The starting design is a 93-residue minibinder that rests a short strand, a loop and three helices against the exo-beta-D-glucosaminidase Ig-fold domain-containing protein of Actinoplanes consettensis.

Target sequence, possibly one domain of the protein: MPRTRLTVSFDASSVATVTNRGSVVAPLVRLALRDGKGNRVLPATYDDNYFWLLPDESRKVAFTWPKRLGRPRGLTVTAEAYNS

Starting binder: GRKYVDFFPEEFSFPNASPVSLEPYANEPEVIALKRALLKMEAAMNIKSRKEARKELDKISKERKKILERAMKKYGLSADQLIAIALKLLAAQ

Here is the predicted structure of the unmutated complex.
């Protein structure tokens, strides 16, 4: 299966925007909220995952986590697809 | 709304690495249905029209989300775990 490349941004409103920068479909896009060490933030809640992105297509996904955790430094969203 | 919760600490890397055991779930109706939904999405990658591909993918995505919600409740598994199991079933066939 041809590979693709995803880009992800994660803003101050806790919204991730993932974009398929390649020329082929990105199947099974998996987003994960991560701390500065690269570990998944658990639990984390979000309104979409495991979707397909057509070339040049973007998707916005909002994340929530327990407020007692605050907003740890280095909080990011990673994205991977089956072929990324 | 927010429909997905990450709570399971183990994770897998695409395409086939998975720590979750297949055997308890291999013949469960919801797992088989999820595998079928993933096959339909794979087949949709061959649709040449962008508009038709997006329409078909949206239809299959709704089906996949319903199956996932039911299976997560029934088995106490996360979406990550269920997708990993379905991918293992696809790889074993």
């Amino acid at each position: 299966m041809p590979r693709t490349r995803l880009t992800v941004s994660f803003d101050a409103s806790s919204v991730a925007t993932v974009t398929n920068r390649g020329s082929v479909v990105a199947p099974l896009v998996r987003l994960a909220l991560r701390d500065g060490k690269g570990n998944r933030v658990l639990p984390a809640t979000y309104d979409d995952n495991y979707f397909w992105l057509l070339p040049d297509e973007s998707r916005k996904v909002a994340f929530t986590w327990p407020k007692r955790l605050g907003r740890p430094r280095g909080l990011t969203v990673t994205a991977e697809a089956y072929n990324s | 709304g927010r429909k997905y919760v990450d709570f399971f600490p183990e994770e897998f890397s695409f395409p086939n690495a998975s720590p979750v055991s297949l055997e308890p779930y291999a013949n469960e109706p919801e797992v088989i249905a999820l595998k079928r939904a993933l096959l339909k999405m794979e087949a949709a990658m061959n649709i040449k029209s962008r508009k038709e591909a997006r329409k078909e993918l949206d239809k299959i995505s709704k089906e996949r989300k319903k199956i996932l919600e039911r299976a997560m409740k029934k088995y106490g598994l996360s979406a990550d775990q269920l997708i990993a199991i379905a991918l293992k079933l696809l790889a074993a066939q």

The binder's strand pairs with the target backbone at Ala44 and Tyr46, and the following loop runs past target Arg40, Arg34 and Arg30 toward Leu28 and Tyr82. The helices cover target Tyr50, Trp52 and Leu54. All structures and effects on binding described here are computed, not measured. Each step makes one substitution in the running best, the most favorably predicted binder so far.

## Step 1: p.Asp6Ser

Binder Asp6, in the strand, pairs with the backbone of target Ala44 and hydrogen-bonds to Tyr46. Introducing p.Asp6Ser is predicted to lower binding. Serine keeps the pairing and bonds to target Arg40, but lets go of Tyr46, and the adjoining binder loop loses polar contacts. Aspartate may help position both strand and loop.

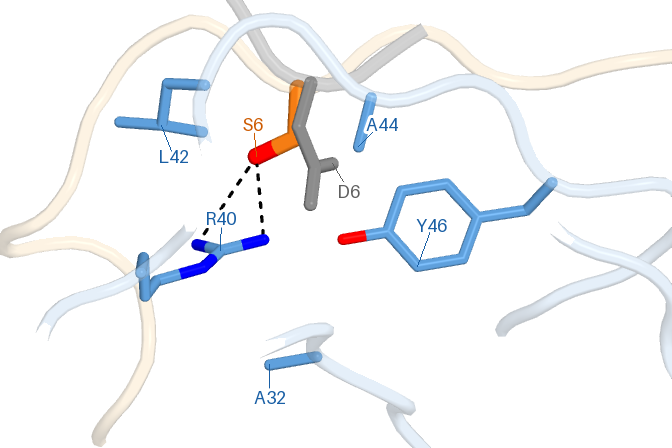
Binder p.Asp6Ser, with the old side chain gray, the new one orange and target residues, including Arg40, Ala44 and Tyr46, blue. Dashes in these pictures mark polar contacts in a single prediction; some don't hold up in repeat predictions, and the text doesn't count them.

## Step 2: p.Pro9Ala

In the binder loop, the backbone of Pro9 hydrogen-bonds to target Arg40. The modelled interface after p.Pro9Ala is plausibly as stable as before. Alanine only grazes target Leu42, and binder Glu11 loses its bridge to target Arg40, suggesting that this network has some slack. Neutral substitutions such as this are not carried forward.

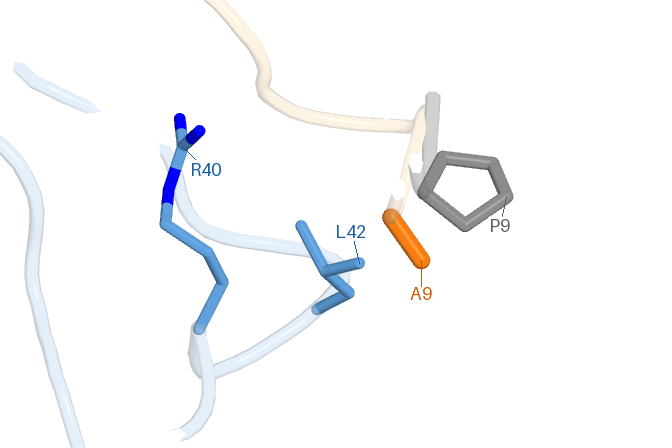
Binder p.Pro9Ala beside target Arg40 and Leu42.

## Step 3: p.Glu11Ser

Binder Glu11, also in the loop, forms salt bridges with target Arg34 and Arg40. If p.Glu11Ser goes ahead, the running best is expected to be matched. Serine merely brushes target Arg30 and Arg40, but new packing by binder Asp6, Pro9 and Asp80 may compensate.

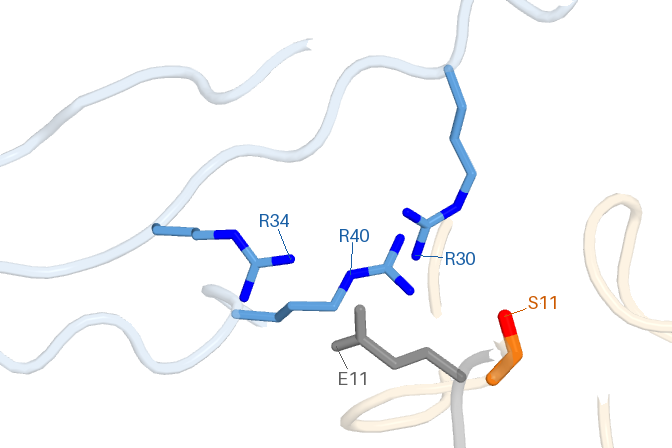
Binder p.Glu11Ser with target Arg30, Arg34 and Arg40.

## Step 4: p.Glu11Asp

The same salt-bridging glutamate is now shortened with its charge preserved. Taken on its own, p.Glu11Asp appears binding-neutral in the prediction. Aspartate reaches target Arg30 as well as Arg34 and Arg40, so additional charge pairing here seems to bring little.

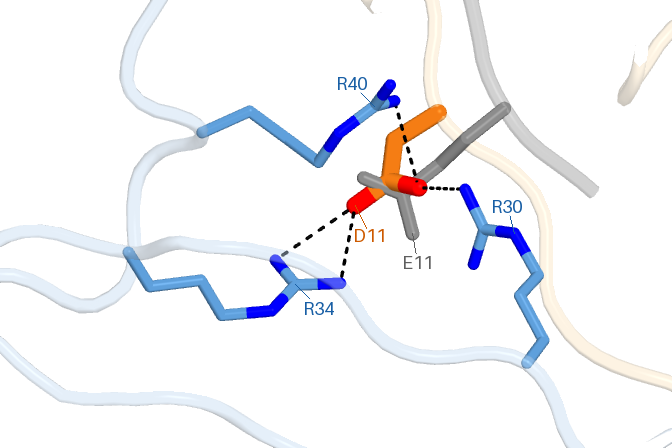
Binder p.Glu11Asp with target Arg30, Arg34 and Arg40.

## Step 5: p.Arg54Leu

Arg54, on the binder's second helix, bonds to the backbone of target Trp52 and pairs with Glu57, though it lies near the like-charged Arg59. Introducing p.Arg54Leu is predicted to weaken binding. The leucine settles against target Leu54, a nonpolar contact that probably cannot repay the lost hydrogen bond and salt bridge.

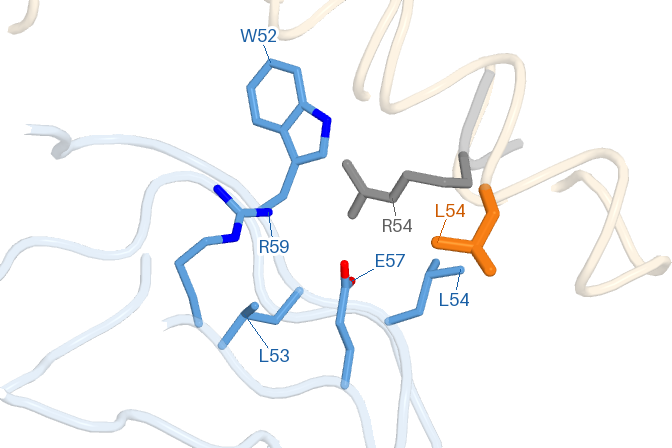
Binder p.Arg54Leu near target Trp52, Leu54, Glu57 and Arg59.

## Step 6: p.Phe12Pro

Binder Phe12 holds target Arg30 through a backbone hydrogen bond from the loop. After p.Phe12Pro, the computed interface is plausibly just as stable. Proline preserves that bond, which may explain why the aromatic ring is dispensable.

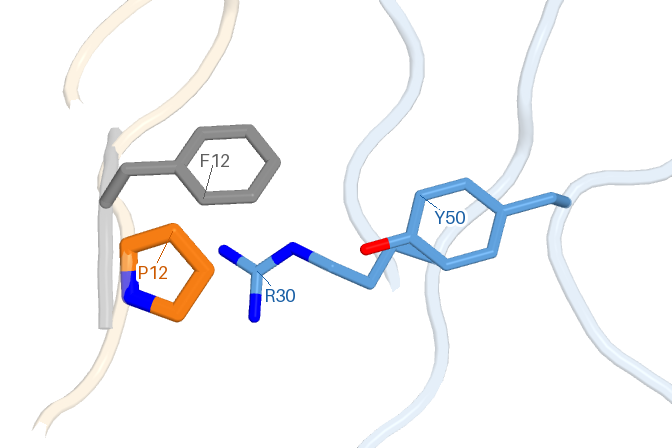
Binder p.Phe12Pro with target Arg30 and Tyr50.

## Step 7: p.Met45Tyr

Met45, on the binder's first helix, lies against target Met1, Val25 and Pro27. With p.Met45Tyr, the design is expected to bind about as well as the running best. Of these partners tyrosine retains only Val25, while binder Ala53 meets target Leu54. This patch seems to accept either large side chain.

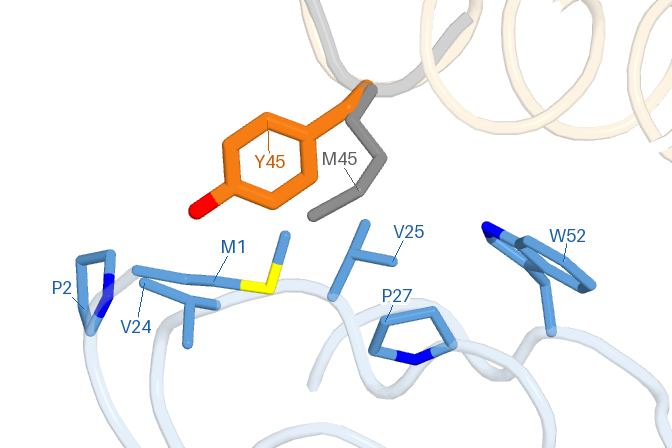
Binder p.Met45Tyr near target Met1, Val25, Pro27 and Trp52.

## Step 8: p.Phe8Asp

Binder Phe8, early in the loop, contacts target Arg40 only through its backbone. Taken on its own, p.Phe8Asp appears to favor predicted binding, and it joins the running best. The backbone bond persists, and binder Asp80 gains one to target Tyr50. Local contacts do not explain the gain, although an acid may suit the arginine-rich surface at longer range.

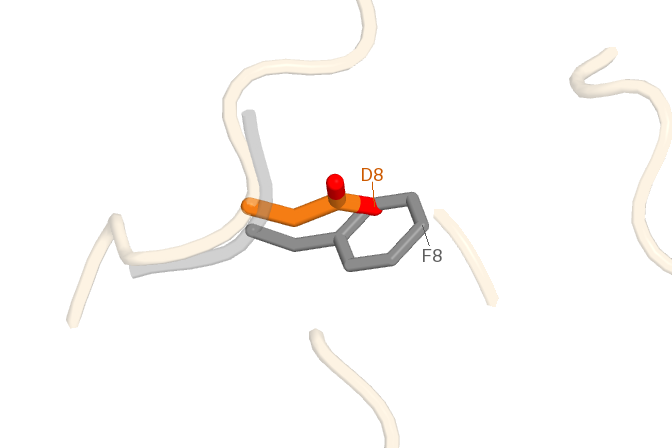
Binder p.Phe8Asp, with no target residue near enough to draw.

## Step 9: p.Arg50Met

Arg50, on the binder's second helix, touches target Leu54 and bonds to the backbone of Pro55. Introducing p.Arg50Met is predicted to leave binding intact. Methionine lies against both residues, apparently trading the hydrogen bond for nonpolar contact of similar value.

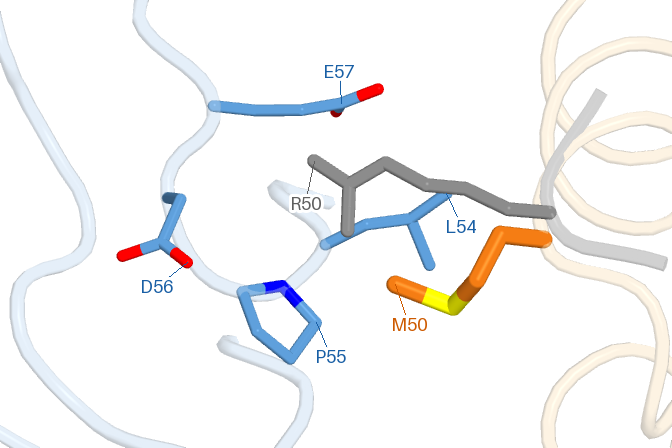
Binder p.Arg50Met beside target Leu54 and Pro55.

## Step 10: p.Asp6Glu

Binder Asp6, bonded to target Ala44 and Tyr46, is lengthened by a methylene group. The modelled interface after p.Asp6Glu is plausibly less stable. Glutamate finds no lasting partner, and binder Asp8, Glu10 and Glu11 lose bonds to target Arg40. Charge alone seems insufficient without the appropriate reach.

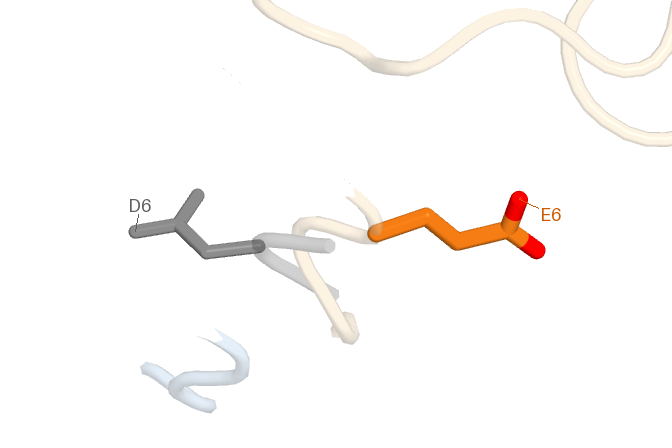
Binder p.Asp6Glu, with the previous binder superimposed on the new pose.

## Step 11: p.Pro15Lys

Binder Pro15, a loop residue that initially touches target Tyr82, has no persistent contact in the running best. If p.Pro15Lys goes ahead, that design is predicted to be outperformed, so the substitution is kept. Lysine bonds to the backbone of target Ser84 despite the nearby positive charge of Arg3, and binder Ser13 gains a bond to target Glu80. Together these may secure this end of the loop.

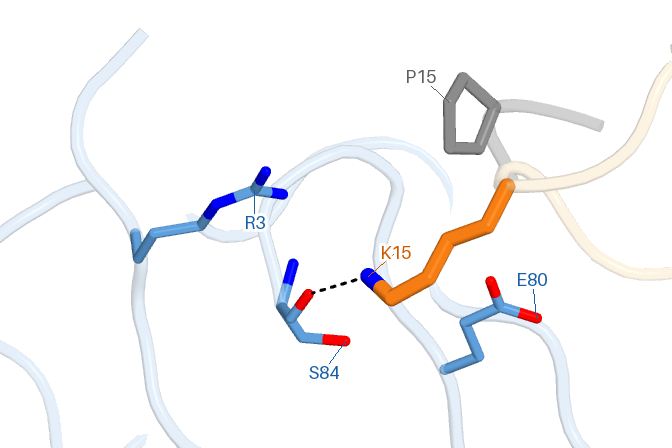
Binder p.Pro15Lys with target Arg3, Glu80 and Ser84.

## Step 12: p.Phe14Ala

Binder Phe14 nestles among target Leu28, Arg30, Glu80, Ala81 and Tyr82, with a backbone bond to Glu80. By itself, p.Phe14Ala appears to disfavor predicted binding strongly. Alanine makes no sustained contact, and binder Tyr4, Asp6 and Asp8 lose hydrogen bonds. The ring probably anchors the loop and, indirectly, the strand.

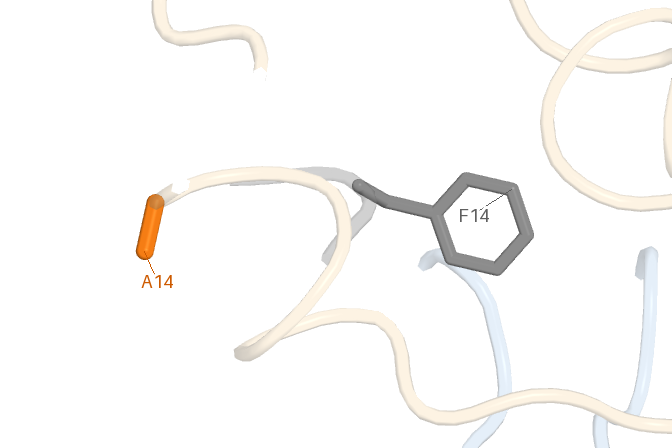
Binder p.Phe14Ala, with the previous binder overlaid on the new pose.

## Step 13: p.Asp80Val

Asp80, on the binder's third helix, now forms a salt bridge with target Arg30 and hydrogen bonds with Tyr50. Introducing p.Asp80Val is expected to leave binding about unchanged. Valine rests against the same residues, so packing may stand in for the polar interactions.

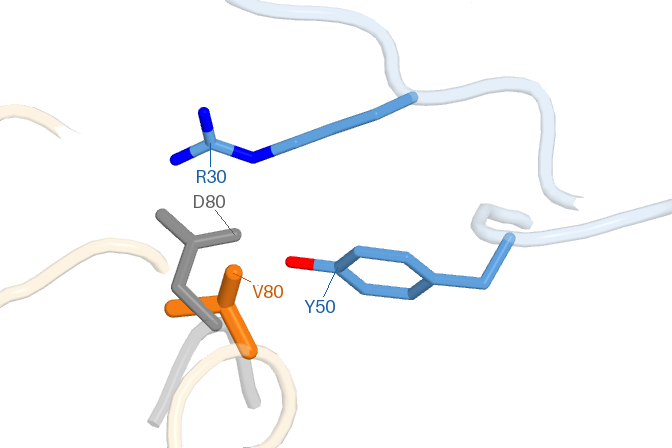
Binder p.Asp80Val beside target Arg30 and Tyr50.

## Step 14: p.Asp6Met

Besides bonding to target Ala44 and Tyr46, binder Asp6 by now pairs with target Arg40 and touches Leu42. The computed interface after p.Asp6Met is plausibly less stable. Methionine keeps the backbone pairing and Tyr46 packing, but loses the salt bridge and side-chain hydrogen bond. Together with serine and glutamate, it suggests that the site needs both shortness and negative charge.

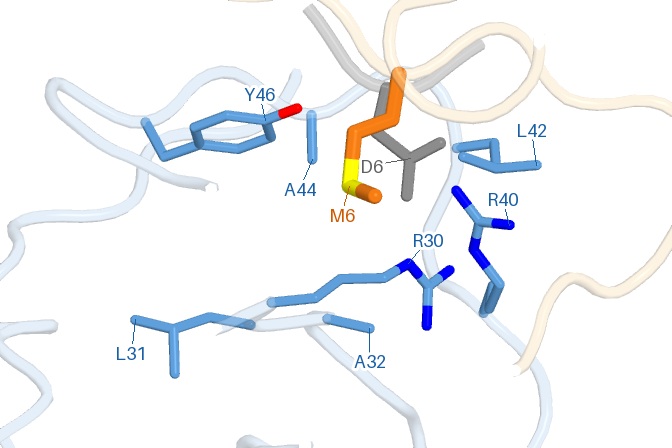
Binder p.Asp6Met near target Arg40, Leu42, Ala44 and Tyr46.

## Step 15: p.Ile83Asn

Ile83, on the binder's third helix, contacts target Leu28 and Tyr50. If p.Ile83Asn goes ahead, the running best is predicted to remain the better binder. Asparagine reaches only Tyr50, and binder Phe14 loses contact with target Arg30. A polar amide probably fits this hydrophobic patch poorly.

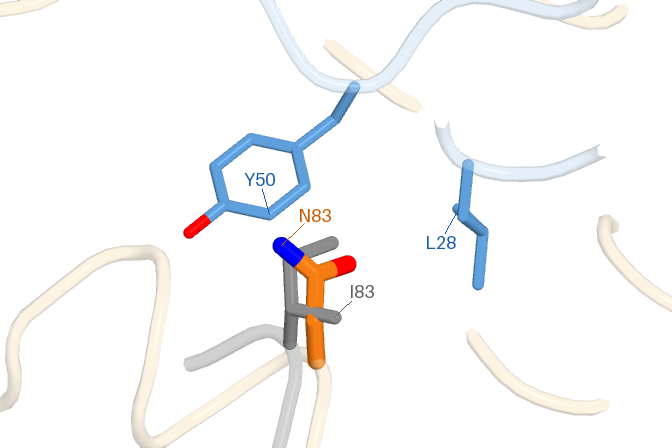
Binder p.Ile83Asn with target Leu28 and Tyr50.

## Step 16: p.Glu11Tyr

Binder Glu11 still bridges target Arg34 and Arg40. Taken on its own, p.Glu11Tyr appears to disfavor binding in the model. Tyrosine bonds to target Arg30 and leans on Arg40, while distant contacts shift and binder Leu87 leaves target Tyr82. Since uncharged serine is tolerated in an earlier background, bulk is a likelier cause than lost charge.

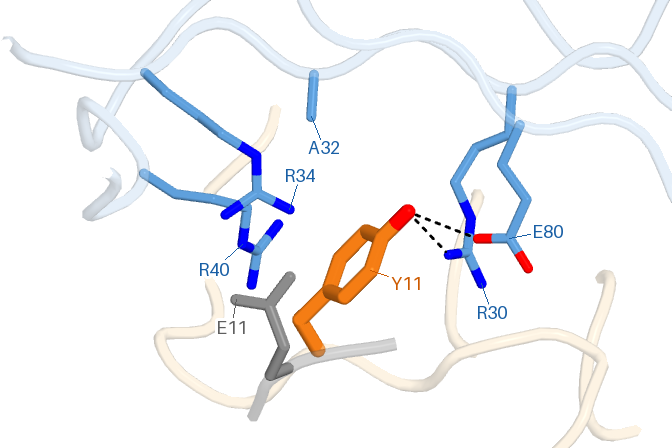
Binder p.Glu11Tyr among target Arg30, Arg34 and Arg40.

## Step 17: p.Arg2Thr

Arg2, near the binder's amino terminus, has no regular partner on the target. Introducing p.Arg2Thr is predicted to preserve binding. Threonine skims target Tyr46 and Asp47, and gains and losses elsewhere seem to cancel.

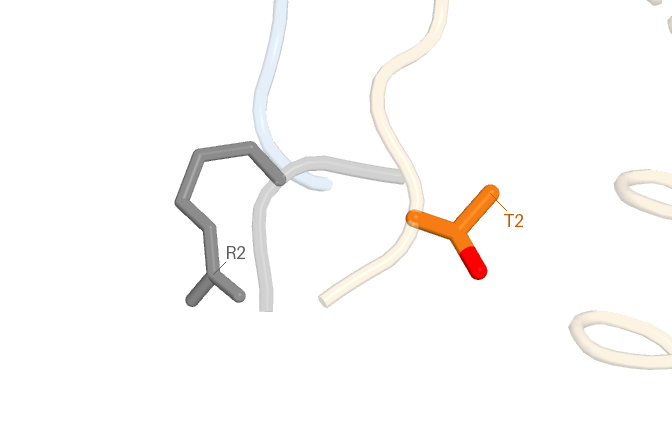
Binder p.Arg2Thr, with the previous binder superimposed on the new pose.

## Step 18: p.Phe14Tyr

A hydroxyl is added to binder Phe14, which sits among target Leu28, Arg30 and Glu80 to Tyr82. The modelled interface after p.Phe14Tyr is plausibly more stable, and the substitution is retained. Tyrosine preserves the ring's contacts and adds a hydrogen bond to the backbone of target Leu28, the likely source of the gain.

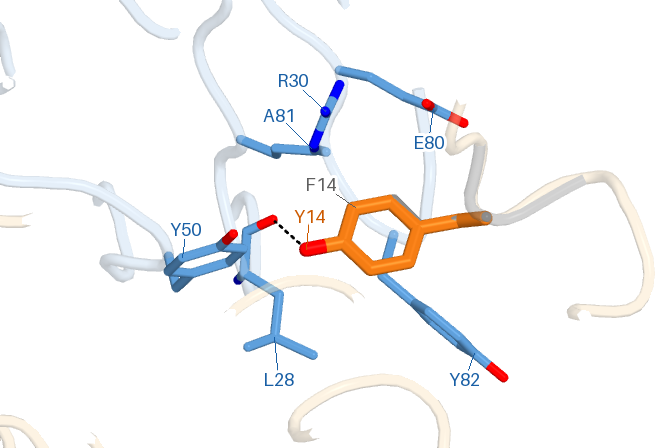
Binder p.Phe14Tyr with target Leu28, Arg30, Glu80, Ala81 and Tyr82.

## The final design

The best design overall carries p.Phe8Asp, p.Pro15Lys and p.Phe14Tyr. It is predicted to bind far better than the start, with a confidently modelled interface.

Final binder: GRKYVDFDPEEFSYKNASPVSLEPYANEPEVIALKRALLKMEAAMNIKSRKEARKELDKISKERKKILERAMKKYGLSADQLIAIALKLLAAQ

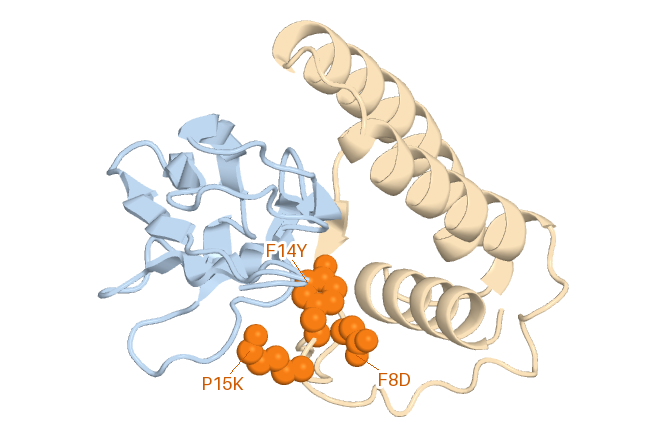
The final complex, with the target pale blue, the binder pale orange and side chains that differ from the start as orange spheres.

The predictions favor an aromatic anchor at binder position 14, preferably tyrosine, and aspartate at position 6, where the strand pairs with the target. On the helices, they favor binder Arg54 facing target Trp52 and Glu57, and hydrophobic binder Ile83 against target Leu28 and Tyr50. The binder loop benefits from aspartate at position 8 and from lysine at 15, within reach of the target backbone.

Binder positions 2, 9, 12, 45, 50 and 80 each tolerate the one alternative tried, and position 11 accepts serine or either acid. The predictions argue against removing the ring at 14, altering the length or charge at 6, or placing leucine at 54, a polar amide at 83 or a bulky ring at 11.